Target, a chemokine interleukin-8-like domain-containing protein from Percomorphaceae: MSLKILSIALLLLSSCCHSSARPGSKSPCCAVVTSVDMSPEVVGQTYSEQAARGPCVKAIIFNTEFGALCADPDARWVKDLTAKMMKV

Starting design, a 90-residue minibinder with three helices: NEEEIKLKIKKIARRIEFLFLVFQSNVDNEELIMEFKKKIEEKKAKVAAKVMKTDDPEEILKIHEDLFEEVKADFYELMKIYEELKAANQ

Structure prediction before any mutation:
Amino acid sequence: MSLKILSIALLLLSSCCHSSARPGSKSPCCAVVTSVDMSPEVVGQTYSEQAARGPCVKAIIFNTEFGALCADPDARWVKDLTAKMMKV
Amino acid sequence: NEEEIKLKIKKIARRIEFLFLVFQSNVDNEELIMEFKKKIEEKKAKVAAKVMKTDDPEEILKIHEDLFEEVKADFYELMKIYEELKAANQ
Repeated sequence: MSLKILSIALLLLSSCCHSSARPGSKSPCCAVVTSVDMSPEVVGQTYSEQAARGPCVKAIIFNTEFGALCADPDARWVKDLTAKMMKV
Repeated sequence: NEEEIKLKIKKIARRIEFLFLVFQSNVDNEELIMEFKKKIEEKKAKVAAKVMKTDDPEEILKIHEDLFEEVKADFYELMKIYEELKAANQ
């Protein structure tokens, strides 16, 4: 695929944002999680785990340069990454 | 070279998606999330028009890099608005 066609496709045809504008958090918890592989953005050696309770869903919470990320515990990349990290 | 630039713009696109997902993870406000999504999509459309007008690989890369910086600026601006709204509701 040519560079120009790839560039246009990334800008116009790919959905970079999920269709929902629903908050991924209800203070103080994760209410929505992503299964999209964001392992390159995860920083540090620790993660935390959230049990499902009320509006809060089962989640793995990673640290990133831009804040906490609510991740799907059932996603393969999440299982692979947490196996190398420390739960807090 | 052109193959390196292709990898870079794919990475930039992934990082824009990442900024949205982190914003969604930290902001309990549907209107602000919708606003961030709208800003991203409007900027992507504007940038696509610029890309259509050039065949220069380095110019295409710069256009994507500038887009990322603009989306990052929007992220922080909207995060600041969110924090101000939270403080006002205490």

The site had two main parts. The target's N-terminal helix presented Leu3, Leu6, Ile8, Leu10 and Leu11 to one end of the binder. Its chemokine domain offered a nonpolar patch around Val36, Met38 and Phe66, edged by the acidic Glu41 and Glu65, mainly to binder helix 1. A target loop containing Ser14, Cys16 and Cys17 ran between the two.

All structures and effects on binding described here came from structure prediction, not from laboratory measurement. Each step made one substitution in the current lead, meaning the best binder so far, and was compared with it.

## Step 1: Phe18→Glu

The Phe18→Glu substitution was predicted to compromise affinity for the target. From binder helix 1, Phe18 had rested against target Met38, Glu41, Thr64 and Phe66, whereas glutamate reached only target Val36. Binder Arg15 also lost its salt bridge to target Glu41, although binder Lys72 gained one. The likely cost was replacing a nonpolar side chain with a carboxylate on a largely hydrophobic patch, close to another acid. The starting design remained the current lead.

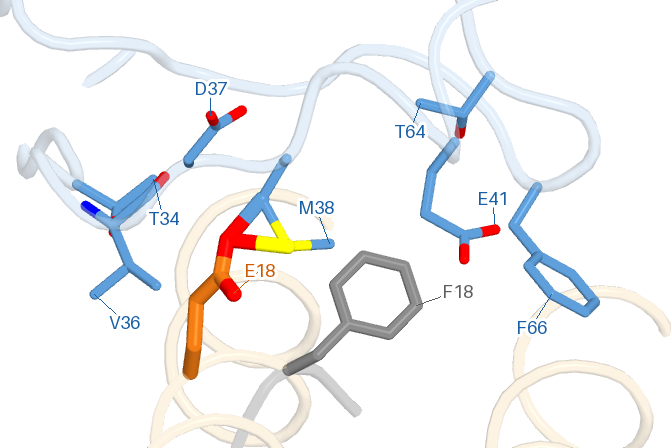
Phe18→Glu, with the old side chain in gray, the new one in orange and target residues, including Met38, Glu41 and Phe66, in blue. Dashes in these pictures mark polar contacts in a single prediction; the text follows the consensus of the predictions, so the two can differ.

## Step 2: Ile33→Trp

Ile33→Trp had essentially no effect on modelled binding. In binder helix 2, isoleucine had touched target Ala21 and Pro23, and the larger indole kept Ala21 while trading Pro23 for Val32. Binder Gln24 and Ser25 lost hydrogen bonds to the target loop, and binder Arg15 gained a salt bridge to target Glu65. These changes may have offset one another, and the tryptophan was not kept.

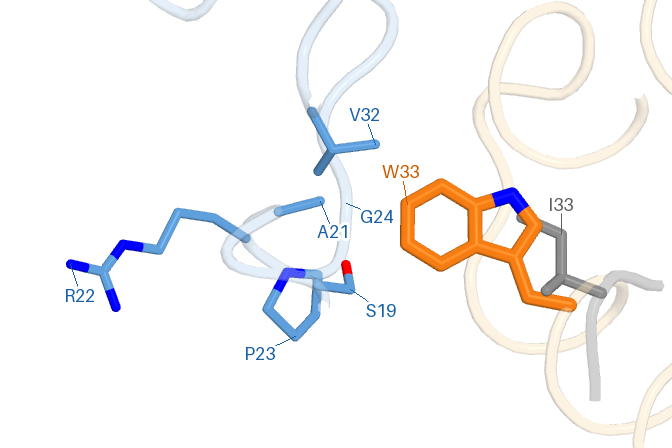
Ile33→Trp beside target Ala21, Pro23 and Val32.

## Step 3: Phe20→Tyr

The computed verdict on Phe20→Tyr was unchanged binding. Either ring on binder helix 1 lay against target Cys17, and the tyrosine added a hydrogen bond to the backbone of target Ser20. Such a bond replaces ones that both partners could make with water, which may be why it brought no clear gain. Phe20 stayed.

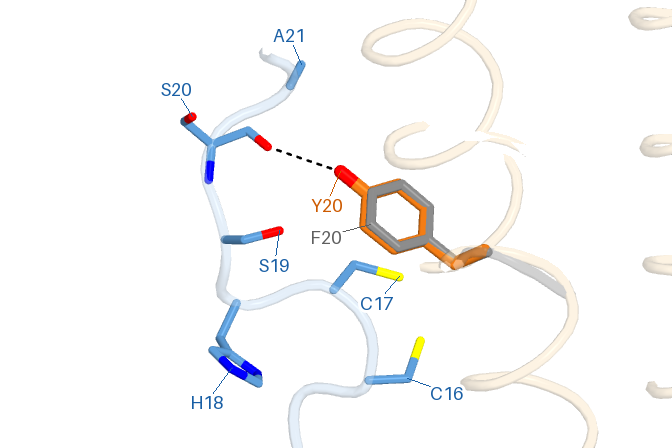
Phe20→Tyr beside target Cys17 and Ser20.

## Step 4: Lys44→Phe

Once Lys44→Phe was introduced, the predicted interaction weakened. Lys44, in binder helix 2, had lain along target Leu11 and Cys16 and donated a hydrogen bond to the backbone of target Ser14. Phenylalanine touched target Leu11, Ser14 and Cys17 but could not supply that bond. Farther away, binder Glu2, Lys6 and Ile9 lost contacts with the target's N-terminal helix. Lysine's flexible stem and polar tip probably suited this junction of helix and loop better than a rigid ring, and it was retained.

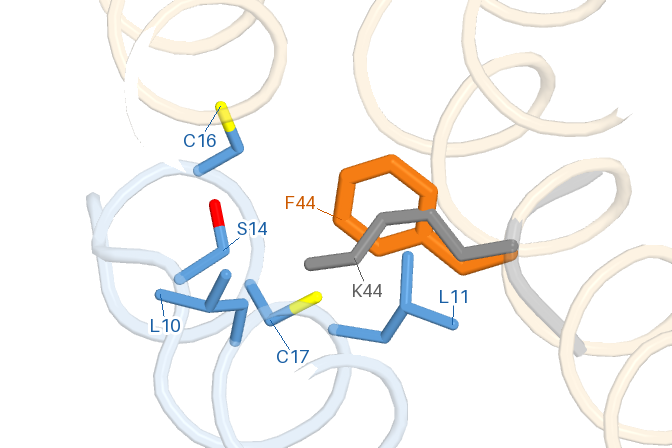
Lys44→Phe among target Leu11, Ser14, Cys16 and Cys17.

## Step 5: Asn26→Ser

For predicted binding, Asn26→Ser was detrimental. Asn26, at the end of binder helix 1, had hydrogen-bonded to the backbone of target Ala68, which the shorter serine only grazed. Binder Leu21 also lost target Val36, and binder Gln24 lost its hydrogen bonds to the target loop. Serine may have been too small to offer anything in place of the bond it gave up. It was discarded.

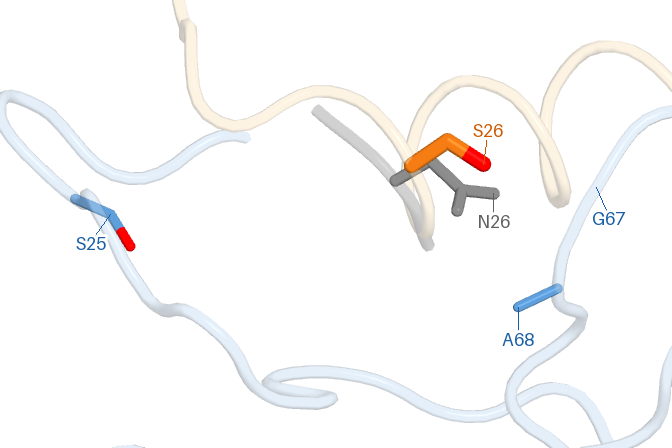
Asn26→Ser beside target Gly67 and Ala68.

## Step 6: Phe20→Met

The prediction classed Phe20→Met as affinity-neutral. The aromatic ring had leaned on target Cys17, while the flexible methionine found no lasting partner. The ring's contact with the target loop therefore seemed to contribute little, and the current lead did not change.

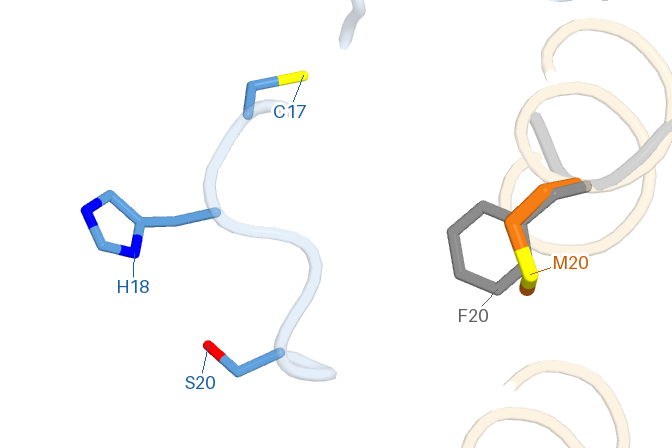
Phe20→Met near target Cys17, His18 and Ser20.

## Step 7: Ile5→Leu

The Ile5→Leu substitution left computed affinity about where it was. Near the start of binder helix 1, both isomers met target Leu3. This nonpolar contact appeared indifferent to where the side chain branched, and Ile5 was retained.

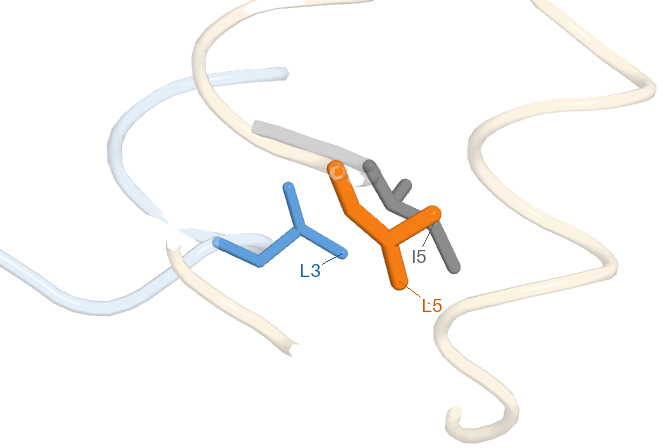
Ile5→Leu beside target Leu3.

## Step 8: Lys38→Arg

Lys38→Arg made no appreciable difference to predicted binding. Neither side chain at this position in binder helix 2 held a consistent contact with the target, and the positive charge was conserved, so the interface presumably had little to respond to. The arginine was not carried forward.

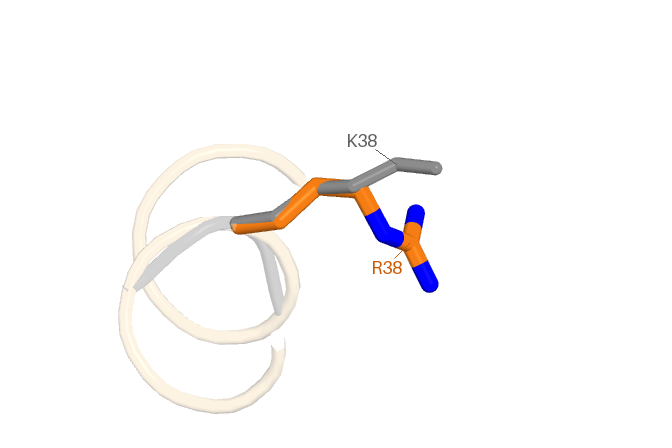
Lys38→Arg, with no target residue near enough to be drawn.

## Step 9: Val51→Ile

For Val51→Ile, the modelled result was unchanged binding. Both branched side chains sat against target Ile8 from binder helix 2, and the extra carbon found no new partner. Binder Ala48 lost contact with target Leu11 and Leu12, while binder Phe20 picked up target Cys16. Valine seemed large enough here, and it stayed.

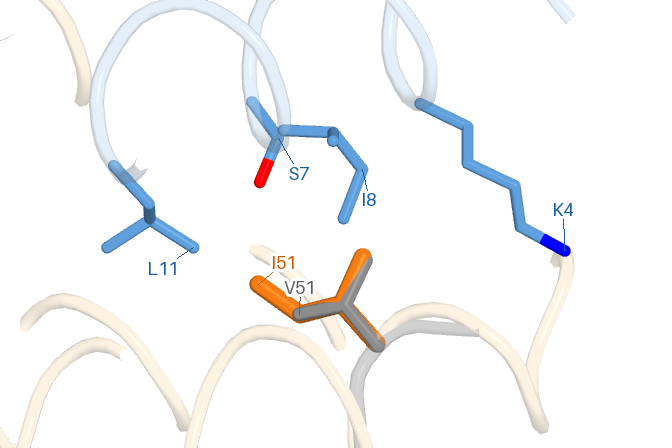
Val51→Ile near target Lys4, Ser7, Ile8 and Leu11.

## Step 10: Ile16→Val

With Ile16→Val in place, the computed interaction persisted at about the same strength. Ile16, in binder helix 1, had only brushed target Cys16, and valine made no regular contact. Binder Glu17 and Phe20 gained contacts along the target loop, including Phe20 with Cys16, while binder Ile9 lost target Leu6, Ser7 and Leu10. The rearrangement brought no evident benefit and was not adopted.

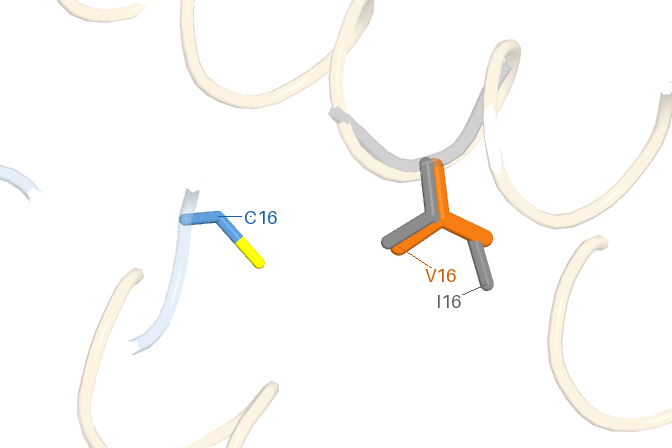
Ile16→Val near target Cys16.

## Step 11: Glu17→Thr

For binding to the target, Glu17→Thr was predicted to be beneficial. Glutamate in binder helix 1 had touched target Cys16 and Met38, and threonine kept only Met38. Salt bridges formed from binder Arg14 to target Glu41 and from binder Arg15 to target Glu65. Binder Phe20 gained target Cys16 and binder Ile9 lost target Leu6, Ser7 and Leu10, but both shifts had also occurred in step 10 without benefit.

A small, uncharged side chain plausibly sat more comfortably against methionine, and removing the acid may have freed the nearby arginines to pair with the target. The Thr17 design became the current lead.

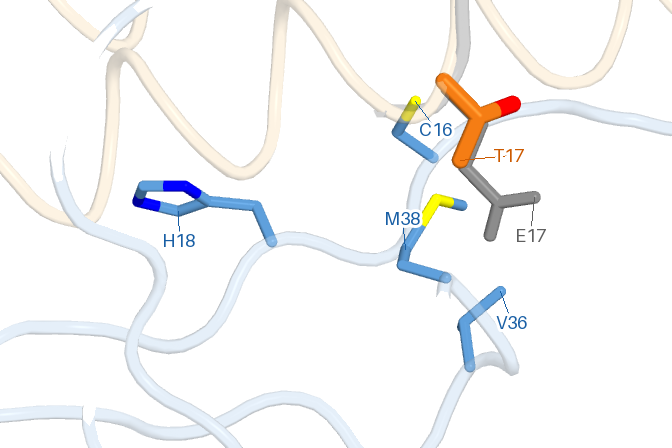
Glu17→Thr among target Cys16, His18, Val36 and Met38.

## Step 12: Ile9→Val

Ile9→Val came out as affinity-neutral in the model. In the current lead, Ile9 of binder helix 1 rested on target Leu3, while the shorter valine made only glancing contact with target Leu3 and Leu10. Close packing at this position seemed dispensable, and the substitution was left out.

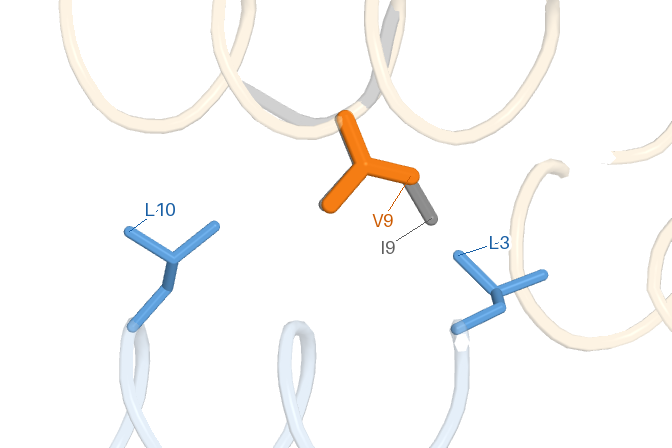
Ile9→Val near target Leu3 and Leu10.

## Step 13: Phe18→Leu

The Phe18→Leu substitution boosted predicted affinity. Leucine kept the ring's partners, target Met38, Glu41, Thr64 and Phe66. Binder Arg14 now also lay against target Glu41, and binder Arg15 against target Phe66. Binder Tyr76 lost its contact with that phenylalanine, and binder Lys44 lost a hydrogen bond to target Ser14 while still bonding to its backbone.

Since the direct partners were the same, the contacts did not fully explain the gain. Unlike glutamate, leucine preserved the position's nonpolar character, and its smaller shape may have fitted the patch better. It joined Thr17 in the current lead.

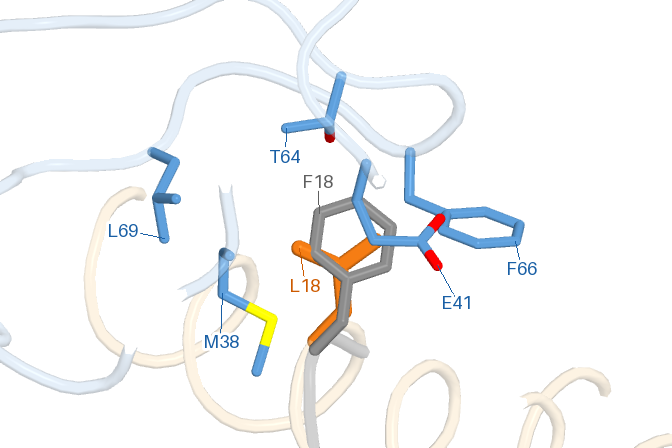
Phe18→Leu among target Met38, Glu41, Thr64, Phe66 and Leu69.

## Step 14: Asn26→Ile

Asn26→Ile had no clear effect on computed binding. The hydrogen bond to the backbone of target Ala68 disappeared, leaving light contacts with target Phe66, Gly67 and Ala68. That bond thus appeared not to be essential. Isoleucine's nonpolar bulk may have compensated where serine could not, although the two were tried in different leads. Asn26 was retained.

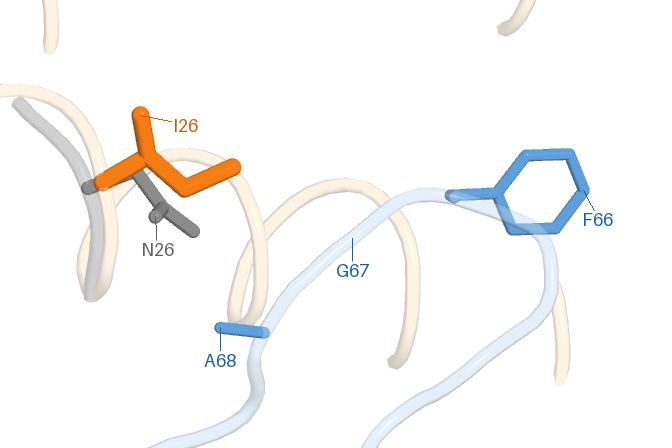
Asn26→Ile beside target Phe66, Gly67 and Ala68.

## Step 15: Arg15→Leu

The predicted verdict on Arg15→Leu was unchanged binding. Arg15, in binder helix 1, had formed salt bridges with target Glu41 and Glu65 and touched target Phe66. Leucine kept only a packing contact with Glu41, and binder Ile9 gained one with target Leu3. The bridges apparently added little overall, perhaps because water competed for these charges. The current lead kept Arg15.

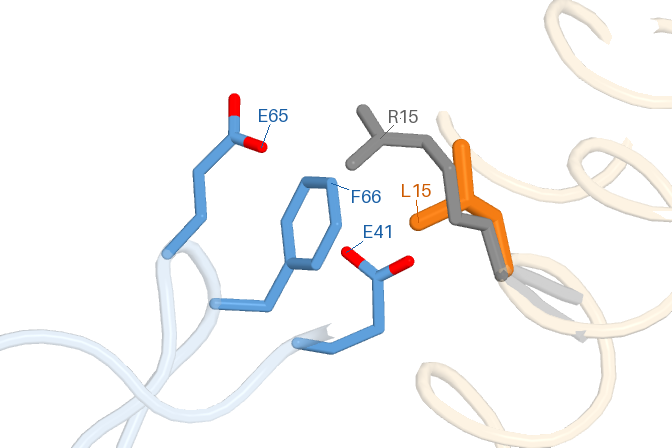
Arg15→Leu near target Glu41, Glu65 and Phe66.

## Step 16: Phe20→Met

When Phe20→Met was introduced alongside Thr17 and Leu18, the modelled interaction held about level. Phe20 now lay against target Cys16, whereas methionine just skimmed target Ser15. Binder Lys44 gained a hydrogen bond to the backbone of target Leu13, while binder Gln24 and Ala48 lost target Val32 and Leu12, respectively. As in step 6, the ring seemed replaceable, but methionine offered no advantage and was dropped.

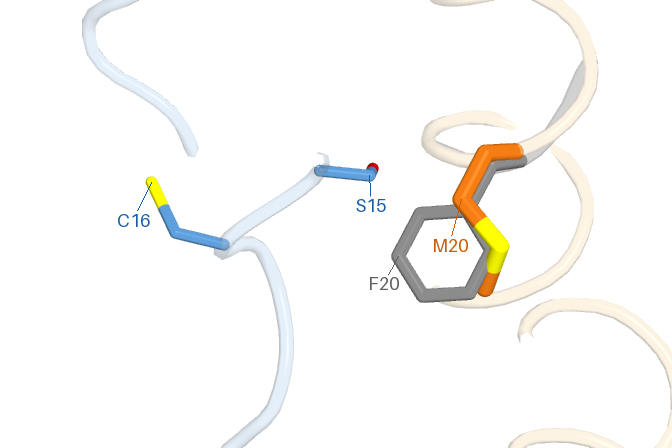
Phe20→Met near target Ser15 and Cys16.

## Step 17: Phe68→Ile

For predicted binding, Phe68→Ile was neutral. Phe68, in binder helix 3, had scarcely reached target Phe66, and isoleucine had no persistent contact with the target. There was probably little to lose at this fringe of the interface, and the current lead stood.

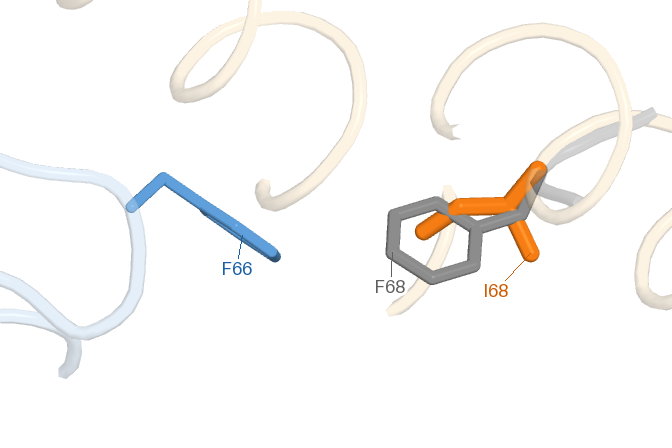
Phe68→Ile near target Phe66.

## Step 18: Asp55→Val

Asp55→Val was computed to be affinity-neutral. Asp55, in the loop between binder helices 2 and 3, had formed a salt bridge with target Lys4, and valine put nothing in its place. The backbones of binder Met52 and Thr54 also hydrogen-bonded to that lysine, which may have made the bridge redundant. Asp55 stayed.

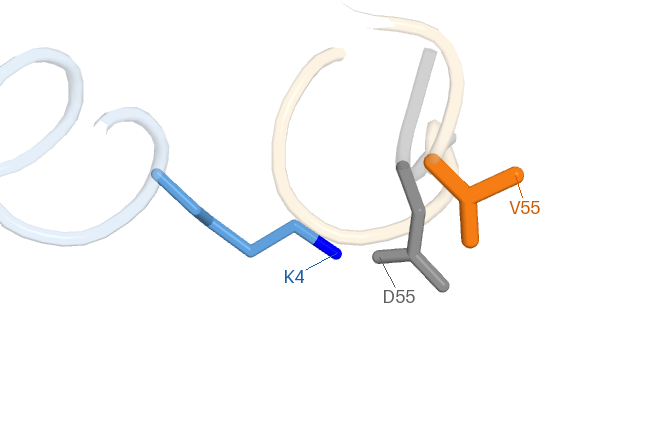
Asp55→Val near target Lys4.

## Step 19: Lys10→Leu

The Lys10→Leu substitution was predicted to spare affinity. Lysine in binder helix 1 had touched target Leu6, and leucine reached both target Leu6 and target Leu10. Binder Ile9 also gained target Leu3. The contacts did not reveal why this extra nonpolar packing brought no gain, and the substitution was not kept.

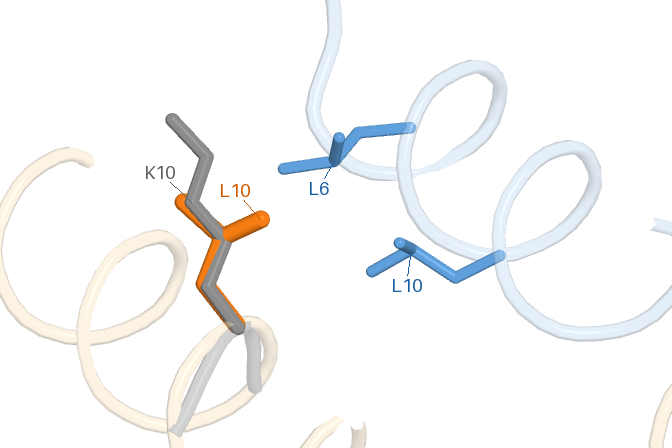
Binder Lys10→Leu beside target Leu6 and Leu10.

## Final design

The best design carried Glu17→Thr and Phe18→Leu, and it was predicted to bind far better than the starting design, with a confidently modelled interface.

Final sequence: NEEEIKLKIKKIARRITLLFLVFQSNVDNEELIMEFKKKIEEKKAKVAAKVMKTDDPEEILKIHEDLFEEVKADFYELMKIYEELKAANQ

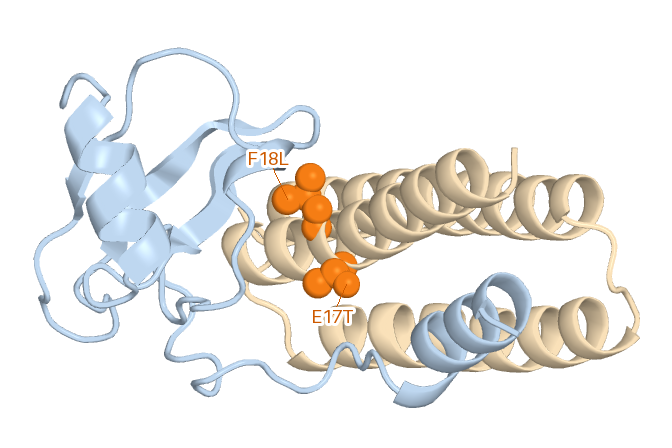
The whole final complex, with the target in pale blue, the binder in pale orange and the binder's Thr17 and Leu18 side chains as orange spheres.

## What the target wanted

The predictions favored compact, uncharged side chains where binder helix 1 crossed target Met38 and Phe66. Binder position 18 did best with leucine, less well with phenylalanine and poorly with glutamate, and position 17 preferred threonine to glutamate. Binder Leu19, Leu21, Val22 and Phe75 covered more of this patch, and binder Arg14 paired with target Glu41, though none of these was varied.

Two polar binder positions also mattered. At position 44, the predictions favored lysine, which could both lie along target Leu11 and bond to the backbone of target Ser14. At position 26, asparagine and isoleucine served about equally beside target Ala68. The target's N-terminal helix was met largely by nonpolar binder residues, including Ile5, Val47, Ala48, Val51 and Ile60, and the modest changes tried along that surface made little difference.

The choices to avoid, by these predictions, were glutamate at binder position 17 or 18, serine at 26 and phenylalanine at 44. An added hydrogen bond at 20 or more packing at 10 did not raise computed affinity, and the salt bridges at 15 and 55 could each be given up without an evident cost.